# Fitting a minibinder to a helical face of a DUF2489 protein

The site on this DUF2489 domain-containing protein, from an unclassified Lysobacter, posed a mixed chemical problem. Exposed aromatic and aliphatic side chains lay among glutamates and other charged groups, so a binder had to cover greasy surface without stranding charges away from water. All structures and binding outcomes described here were computational predictions, not measurements.

Target sequence: MDAETLRFLITIVGATATFCWGLWTWRTARRDQLQAQRQEGERLAEARRIEATRPFLEKQLELYAEAARVCARIASAHDGADAVARFWELYWGELALVENREVEAKMVQFGQALQYMPEDRSELRHRALELAAACRASLARSWGVDAWVAPDLASERSGPPKRA

Starting binder, 64 residues: MKISFKEFKKKRKIRRKVIVEFLKKHFPDVEDDFDDDEIMKLIKKLTEEQLKELFKLVKKVMKQ

Here is the predicted structure of the unmutated complex.
Amino acid sequence: MDAETLRFLITIVGATATFCWGLWTWRTARRDQLQAQRQEGERLAEARRIEATRPFLEKQLELYAEAARVCARIASAHDGADAVARFWELYWGELALVENREVEAKMVQFGQALQYMPEDRSELRHRALELAAACRASLARSWGVDAWVAPDLASERSGPPKRA
Amino acid sequence: MKISFKEFKKKRKIRRKVIVEFLKKHFPDVEDDFDDDEIMKLIKKLTEEQLKELFKLVKKVMKQ
Repeated sequence: MDAETLRFLITIVGATATFCWGLWTWRTARRDQLQAQRQEGERLAEARRIEATRPFLEKQLELYAEAARVCARIASAHDGADAVARFWELYWGELALVENREVEAKMVQFGQALQYMPEDRSELRHRALELAAACRASLARSWGVDAWVAPDLASERSGPPKRA
Repeated sequence: MKISFKEFKKKRKIRRKVIVEFLKKHFPDVEDDFDDDEIMKLIKKLTEEQLKELFKLVKKVMKQ
């Protein structure tokens, strides 16, 4: 191999690579800048939507957590008369106002298990776990219709911290 | 718990009527025919005070 030919090839390849890399980085930087501006607008819109529905979303979270706890208590204990009464109260009232279709279906299934198989602890635990999973999935959608983006959108509303 | 299939359907109808009446009171310009998606959309638009009022109303009605 000619050392002169090798050096010439290395120089040409290096210059071409540097030029192409420079063009690519410049285009990428410009595209990233424009994309960042669009993403910021989308994050602000999502934050406004969450804030506008925050009373609903917070109540949904509260009631889902209670529903999961109540079902777990029923599945874990022989005597859960208070928990059973609360389950039906949630089923007909408070939870029904905030539940999505999947959570509703799991509440129905737990209620059916409770009515027809009240002694089957394994079935009740299984249905309780399914309800908890449905609640978690519903919350992910409620708080993150755009939460596949970063949850940092809350920082855009930087006022006094409101911890209720 | 004594929930028959016919009582179940009756209670669901009563609950839906109560919810729709409340929503019509607070959103009078909305169309008359409410499906489940429209009901949920409107519940999400309620203020915290209105939402609390709806919860109390439905809880009271459904306790009977």

Each mutant was built on the running best and compared with it. Target residues are labelled as such, and all others belong to the binder.

## Helices 2 and 3 across the hydrophobic surface

The first mutant paired M40R in helix 2 with M62F in helix 3. M40 had rested on target F56 and V98, and M62 on target W92. Predicted binding was far weaker, and the binder could no longer be placed reliably. A charge against nonpolar surface or a rigid ring replacing a flexible chain could each have been responsible.

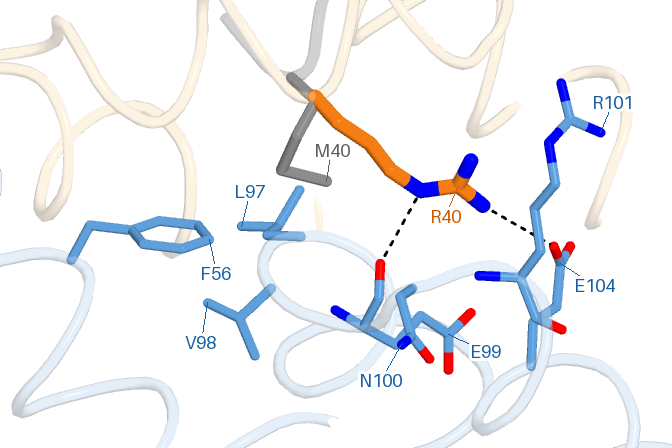
M40R near target F56 and V98, with the old side chain gray, the new one orange and target residues blue. Dashes in these pictures mark polar contacts in a single prediction; the description keeps to bonds found in a majority of the models.

M1R changed the N-terminal residue, which had grazed target W88, while M62V shortened the methionine lying on target W92. This mutant was inferior by the score. R1 found no steady partner and V62 still touched the tryptophan, but R15 lost its packing on target W92 and F55 left target V98. Valine may have filled the space less well, disturbing contacts nearby.

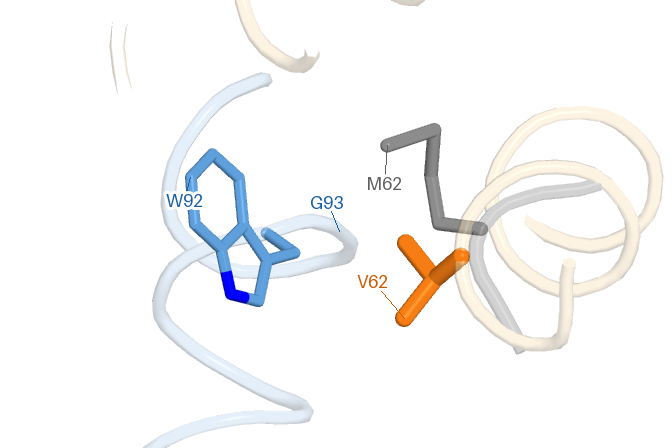
M62V beside target W92 and G93.

L54Y, F55L and K63L all fell in helix 3. L54 had touched target L97, F55 had sat among target K59, L63, E94, L97 and V98, and K63 had formed a salt bridge with target E89. The set was predicted to be very harmful, leaving no dependable pose. Losing the well-surrounded phenyl ring was a plausible cause, though not separable from the other changes.

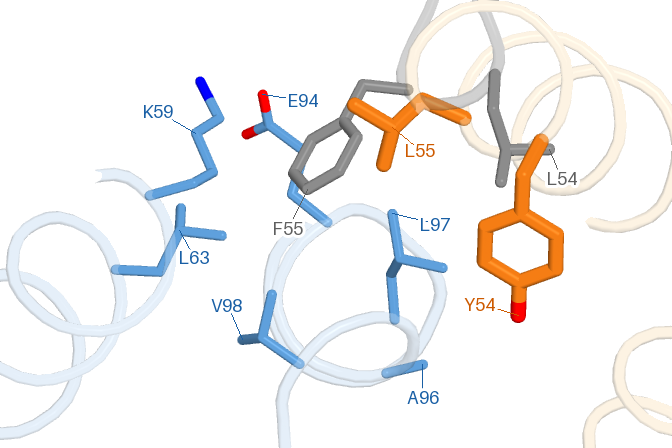
F55L and L54Y with target K59, L63, E94 and L97.

## Helix 1 and the aromatic patch

R15G in helix 1 came with D36R in helix 2. R15 had hydrogen-bonded to the backbone of target Y91 and W92 and lain against target W92 and A96, whereas D36 only brushed target R101. The result was far inferior by the score, with no clear binding mode. Glycine probably cost both packing and helix stability, and R36 may have repelled the target's arginine.

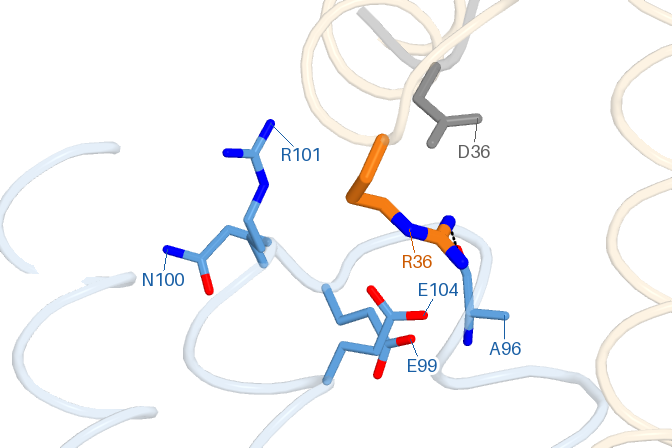
D36R near target E99, R101 and E104.

Another mutant combined F8Y, I19Y and D36H. F8 had leaned on target Y91 and W92, I19 had met target L97, and D36 had skimmed target R101. Binding was predicted to be much weaker, and no trustworthy complex emerged. Tyrosine might have been too bulky at position 19, but there were no contacts to confirm it.

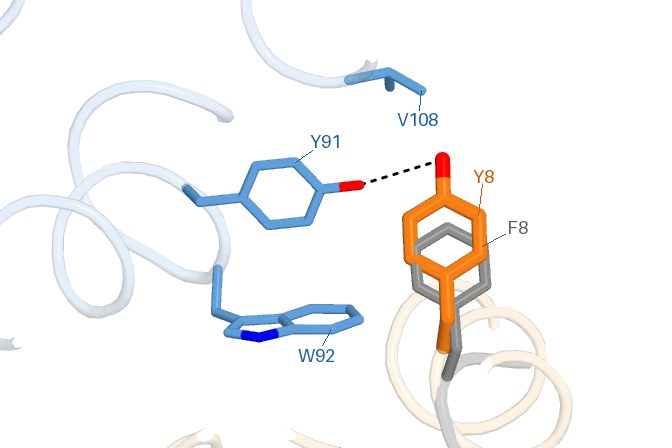
F8Y with target Y91, W92 and V108.

F8L and R15M replaced the ring on target Y91 and W92 and the arginine bonded to their backbone. Together they were predicted to be harmful. The binder shifted, putting L8 on target W88 and Y91 and M15 on target W92 and G93. R12 picked up a backbone hydrogen bond to target Y91 and a salt bridge to target E99. Those gains apparently did not offset the losses, which included the bridge from K63 to target E89.

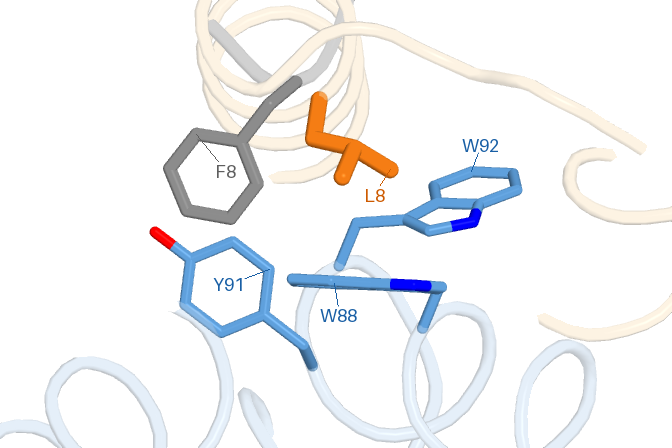
F8L near target W88, Y91 and W92, with the old binder laid onto the new pose.

F8Y and R15V changed the same ring and arginine at target Y91 and W92, this time with I39R at a helix 2 position that had no steady contact. Predicted binding was stronger, and this mutant replaced the starting design as the running best. In a shifted pose, Y8 spanned target W88, Y91 and W92, V15 covered target W92 and G93, and R39 hydrogen-bonded to the backbone of target A96. F5 also arrived on target W88, Y91 and Q112. Compact valine may have let helix 1 settle across the aromatic patch while R39 held helix 2, but the credit belonged to the set.

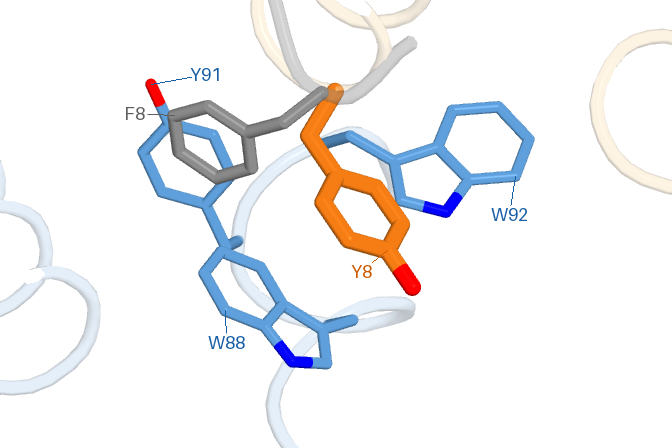
F8Y against target W88, Y91 and W92, with the old binder superimposed on the new pose.

Y8F, R12L and E38D followed. Y8 had lain across the aromatic patch, and E38 had no regular partner. R12 had packed against target Y91, W92 and E104, bonded to the backbone of target Y91 and paired with target E99. By the score this mutant was far inferior, and its placement was uncertain. The likeliest cause was R12L, since leucine could supply neither the charge nor the side-chain hydrogen bond.

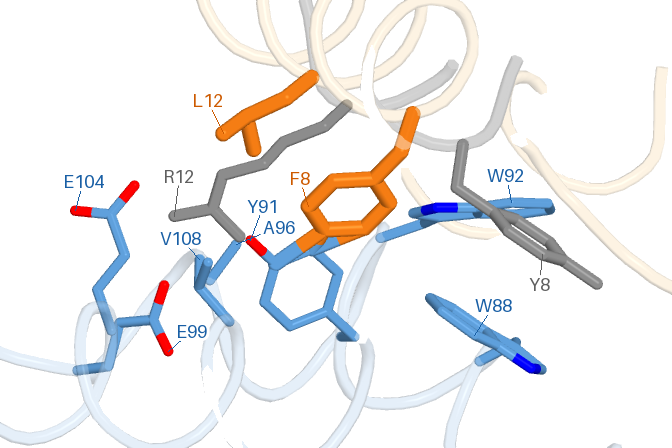
Y8F and R12L among target W88, Y91, W92, E99 and E104.

## The rim and its hydrophobic neighbours

K9N and K44A replaced two lysines: K9 had scarcely reached target Y91, and K44 had lain on target F56. The pair was predicted to be helpful and joined the running best. N9 hydrogen-bonded to the tyrosine, A44 kept the phenylalanine contact, and R16 gained a salt bridge to target E99. Helix 2 also added packing on target E99 and R101. Shorter side chains perhaps allowed a closer fit, though neither was tested alone.

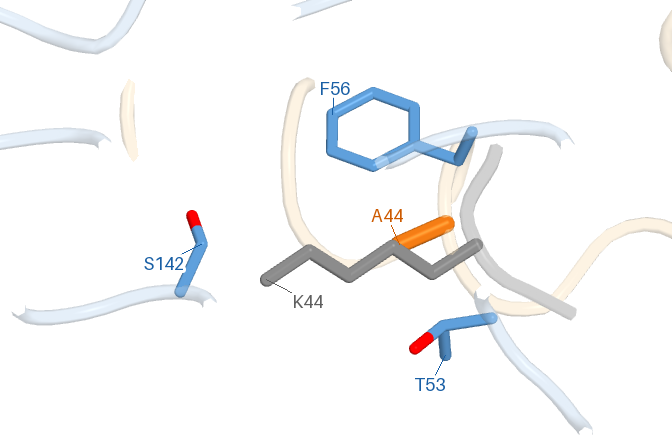
K44A beside target T53, F56 and S142.

R16N, L54F and F55Y altered an arginine paired with target E99 and E104, a leucine on target L97, and the ring on target K59, L63 and L97. Modelled binding became weaker. F54 kept its contact and Y55 hydrogen-bonded to target E94, but Y55 left target L63 and N16 merely grazed target A96. R39 lost its backbone bond too. The new hydroxyl may have drawn the ring off nonpolar surface, on top of the lost salt bridges.

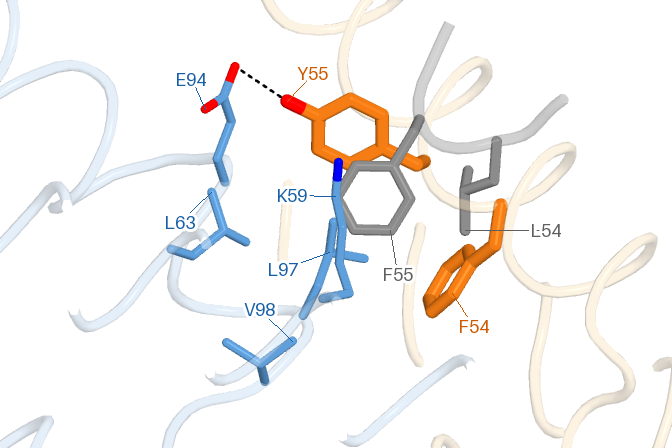
F55Y and L54F near target L63, E94 and L97.

N9I and K11T exchanged the asparagine bonded to target Y91 and the lysine lying along target W92. They were predicted to be strongly harmful. T11 still touched the tryptophan, but I9 held no steady contact, and F5, V15 and I19 each lost some packing. Besides removing a hydrogen bond, two added beta-branched residues may have unsettled helix 1.

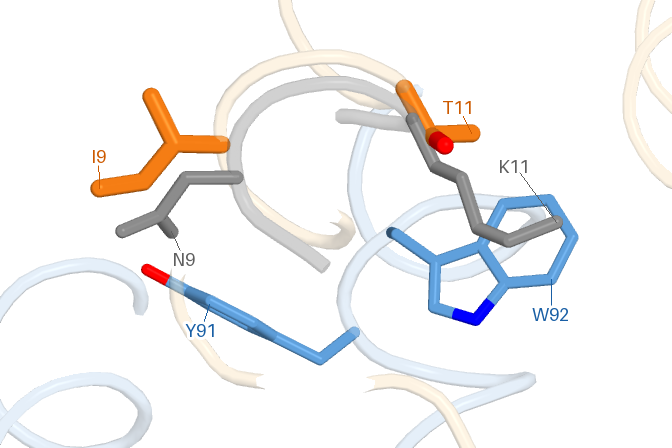
K11T and N9I with target Y91 and W92.

R16K and I19L modified the arginine bridging target E99 and E104 and the isoleucine on target A96 and L97. The pair was predicted to be harmless but brought no gain, so it was not kept. K16 rested on target A96 without the salt bridges, L19 retained target L97, and R39 lost its backbone bond. Extra packing by A44 and F55 may have compensated, and those polar contacts seemed dispensable here.

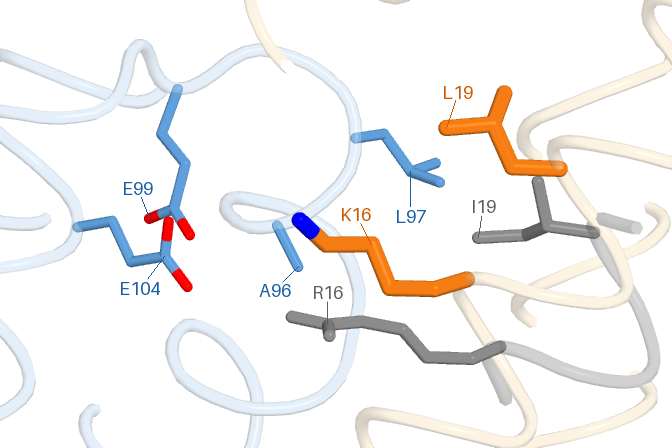
R16K and I19L near target A96, L97, E99 and E104.

R39A removed the side chain bonded to the backbone of target A96, and E48M replaced a helix 3 glutamate resting on target P55. Weaker binding was predicted. M48 still met the proline, whereas A39 made no lasting contact. That pointed to the missing arginine, although an effect of methionine could not be excluded.

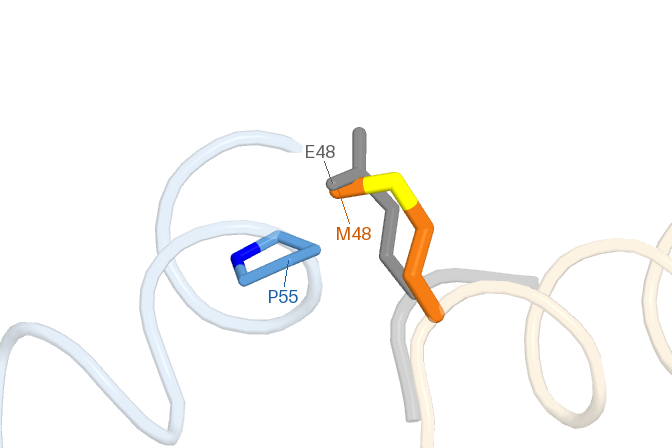
E48M beside target P55.

K11P, I43V and F55W touched all three helices. K11 had contacted target W92, I43 target F56 and L97, and F55 target K59, L63 and L97. The mutant proved far inferior by the score. P11 stayed on the tryptophan, V43 kept only target F56, and W55 added target E94, but Y8 left target Y91 and M62 left target W92. Proline, lacking a backbone NH, probably distorted helix 1, and the larger ring may have displaced helix 3.

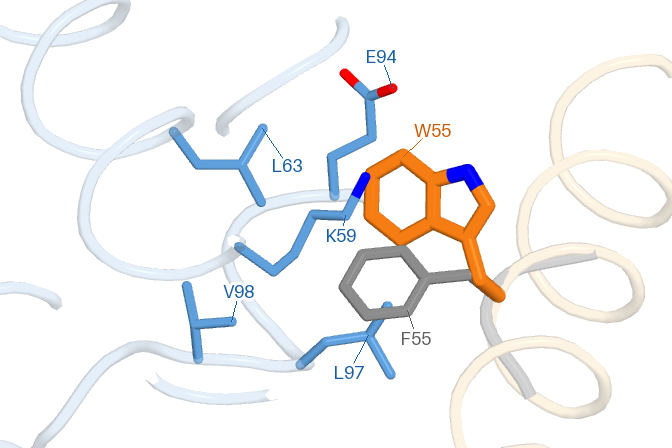
F55W among target K59, L63, E94 and L97.

## Around the target's charged loop

D36S and M40K both faced the loop region. D36 had touched target N100 and R101 while close to the like charges of target E99 and E104. M40 had lain across target F56, V98, E99 and N100. Predicted binding was about unchanged, and the running best stood. S36 hydrogen-bonded to target E104, and K40 kept the methionine's contacts except target N100. Relief of repulsion may have been offset by placing a charge on nonpolar surface.

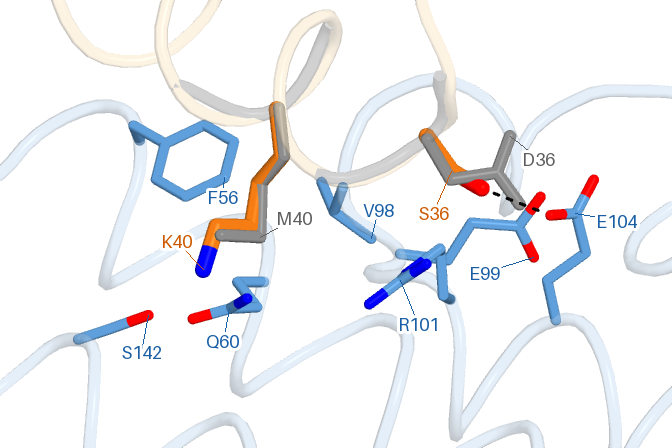
M40K and D36S near target F56, V98, E99 and E104.

K11Q and R12D replaced neighbours that both lay on target W92, with R12 also touching target Y91 and pairing with target E104. The prediction was for far weaker binding, without a credible pose. Aspartate was probably too short to cover the rings, and it would have faced the glutamate with a like charge.

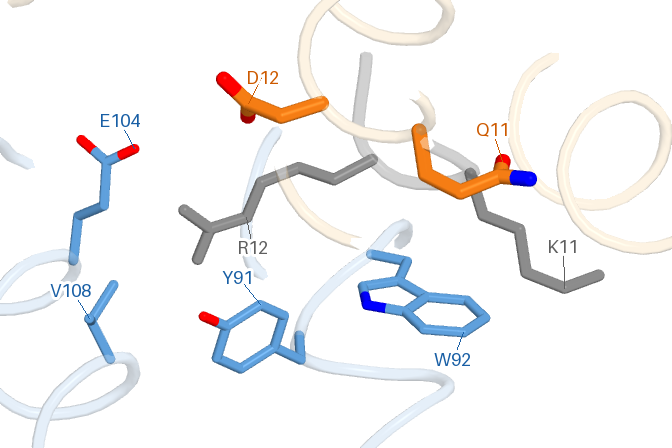
R12D and K11Q with target Y91, W92 and E104.

I3L, in the N-terminal loop that brushed target Q115, was combined with D36S, at the aspartate near target E99 and E104. This mutant was superior by the score and became the running best. L3 remained marginal, while S36 packed against target N100 and R101 and hydrogen-bonded to target E104. Trading repulsion for a hydrogen bond, now with M40 intact, was the likely benefit, though leucine may have contributed.

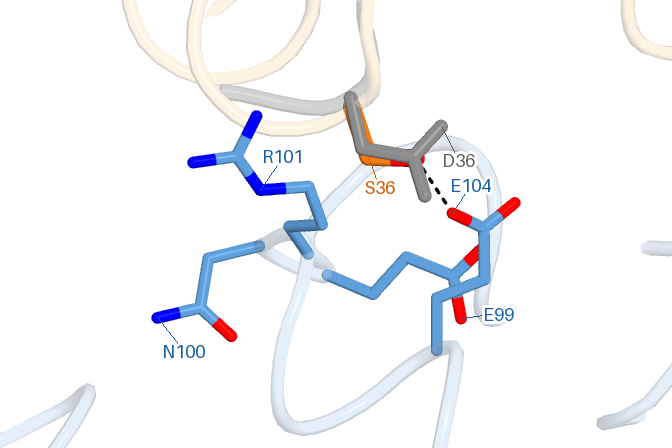
D36S among target E99, N100, R101 and E104.

## Packing beside the salt bridges

L42Y, I43V and K59F came together. L42 had no steady partner, I43 lay on target F56 and L97, and the binder's K59 formed a salt bridge with target E94. The set was predicted to be harmless, no more, and was not carried forward. Y42 stayed unengaged, V43 lost target L97, and F59 packed against target E94 without the charge pair. R39 also lost a bridge to target E99. The contacts did not explain why these losses cost so little.

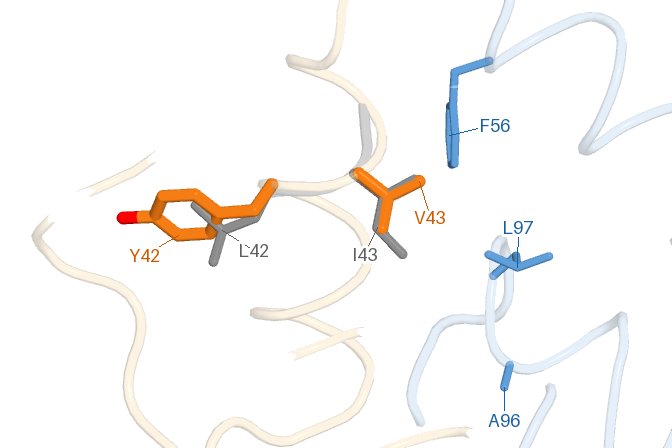
I43V and L42Y near target F56, A96 and L97.

R12K and E48K changed the arginine on target Y91, W92 and E104 and the glutamate on target P55. By the score the mutant was about level with the running best, which stayed. K12 lost a hydrogen bond to target Y91 but preserved the packing and the salt bridge to target E104, and K48 still touched the proline. Length and positive charge therefore seemed to be what mattered at position 12.

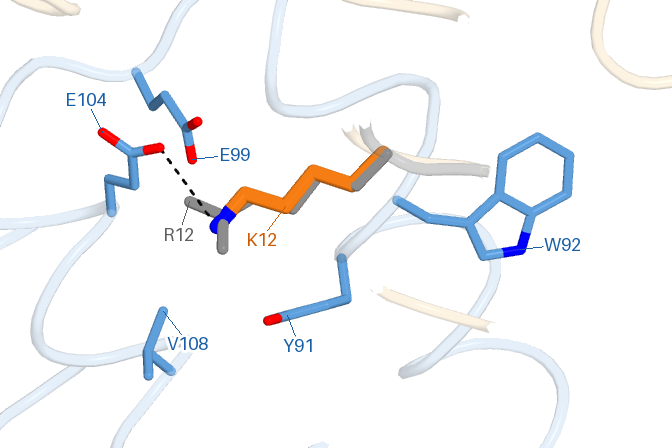
R12K with target Y91, W92 and E104.

## What the target wanted from a binder

The overall best design carried I3L, F8Y, K9N, R15V, D36S, I39R and K44A. It was far superior to the start by the score, and its interface was predicted with confidence.

Final sequence: MKLSFKEYNKKRKIVRKVIVEFLKKHFPDVEDDFDSDERMKLIAKLTEEQLKELFKLVKKVMKQ

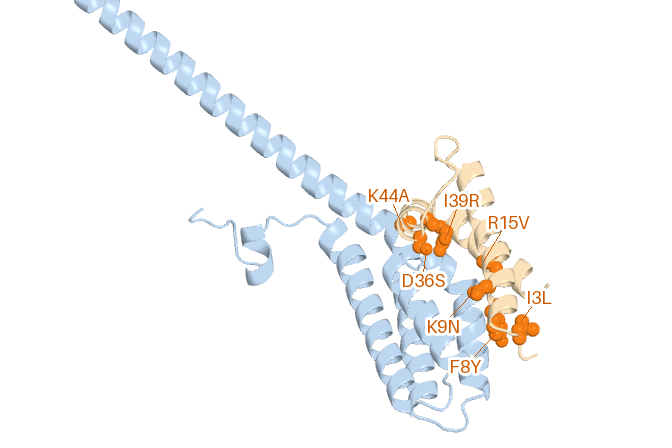
The final complex, with the target pale blue, the binder pale orange and side chains that differ from the start as orange spheres.

Because substitutions always came in groups, preferences at single positions remained inferences. On helix 1, the predictions favored aromatic F5 and Y8 over the patch formed by target W88, Y91 and W92, a hydrogen-bonding residue at 9, compact valine at 15 and an aliphatic residue at 19. Position 12 called for a long cation, arginine or lysine, able to lie on the rings and reach target E104.

On helix 2, they favored small, neutral serine at 36, arginine at 39 reaching the backbone of target A96, and M40, I43 and A44 around target F56. On helix 3, L51, L54, F55 and V58 covered the surface around target F56 and L97, and M62 lay on target W92. Positions 16, 40, 43, 48 and 59 tolerated some change.

The predictions argued against removing the positive charge at 12, keeping an acid at 36 beside the target's glutamates, or putting glycine or proline into helix 1. They also favored leaving K11, L54, F55 and M62 alone, since every mutant that changed one of them had weaker predicted binding.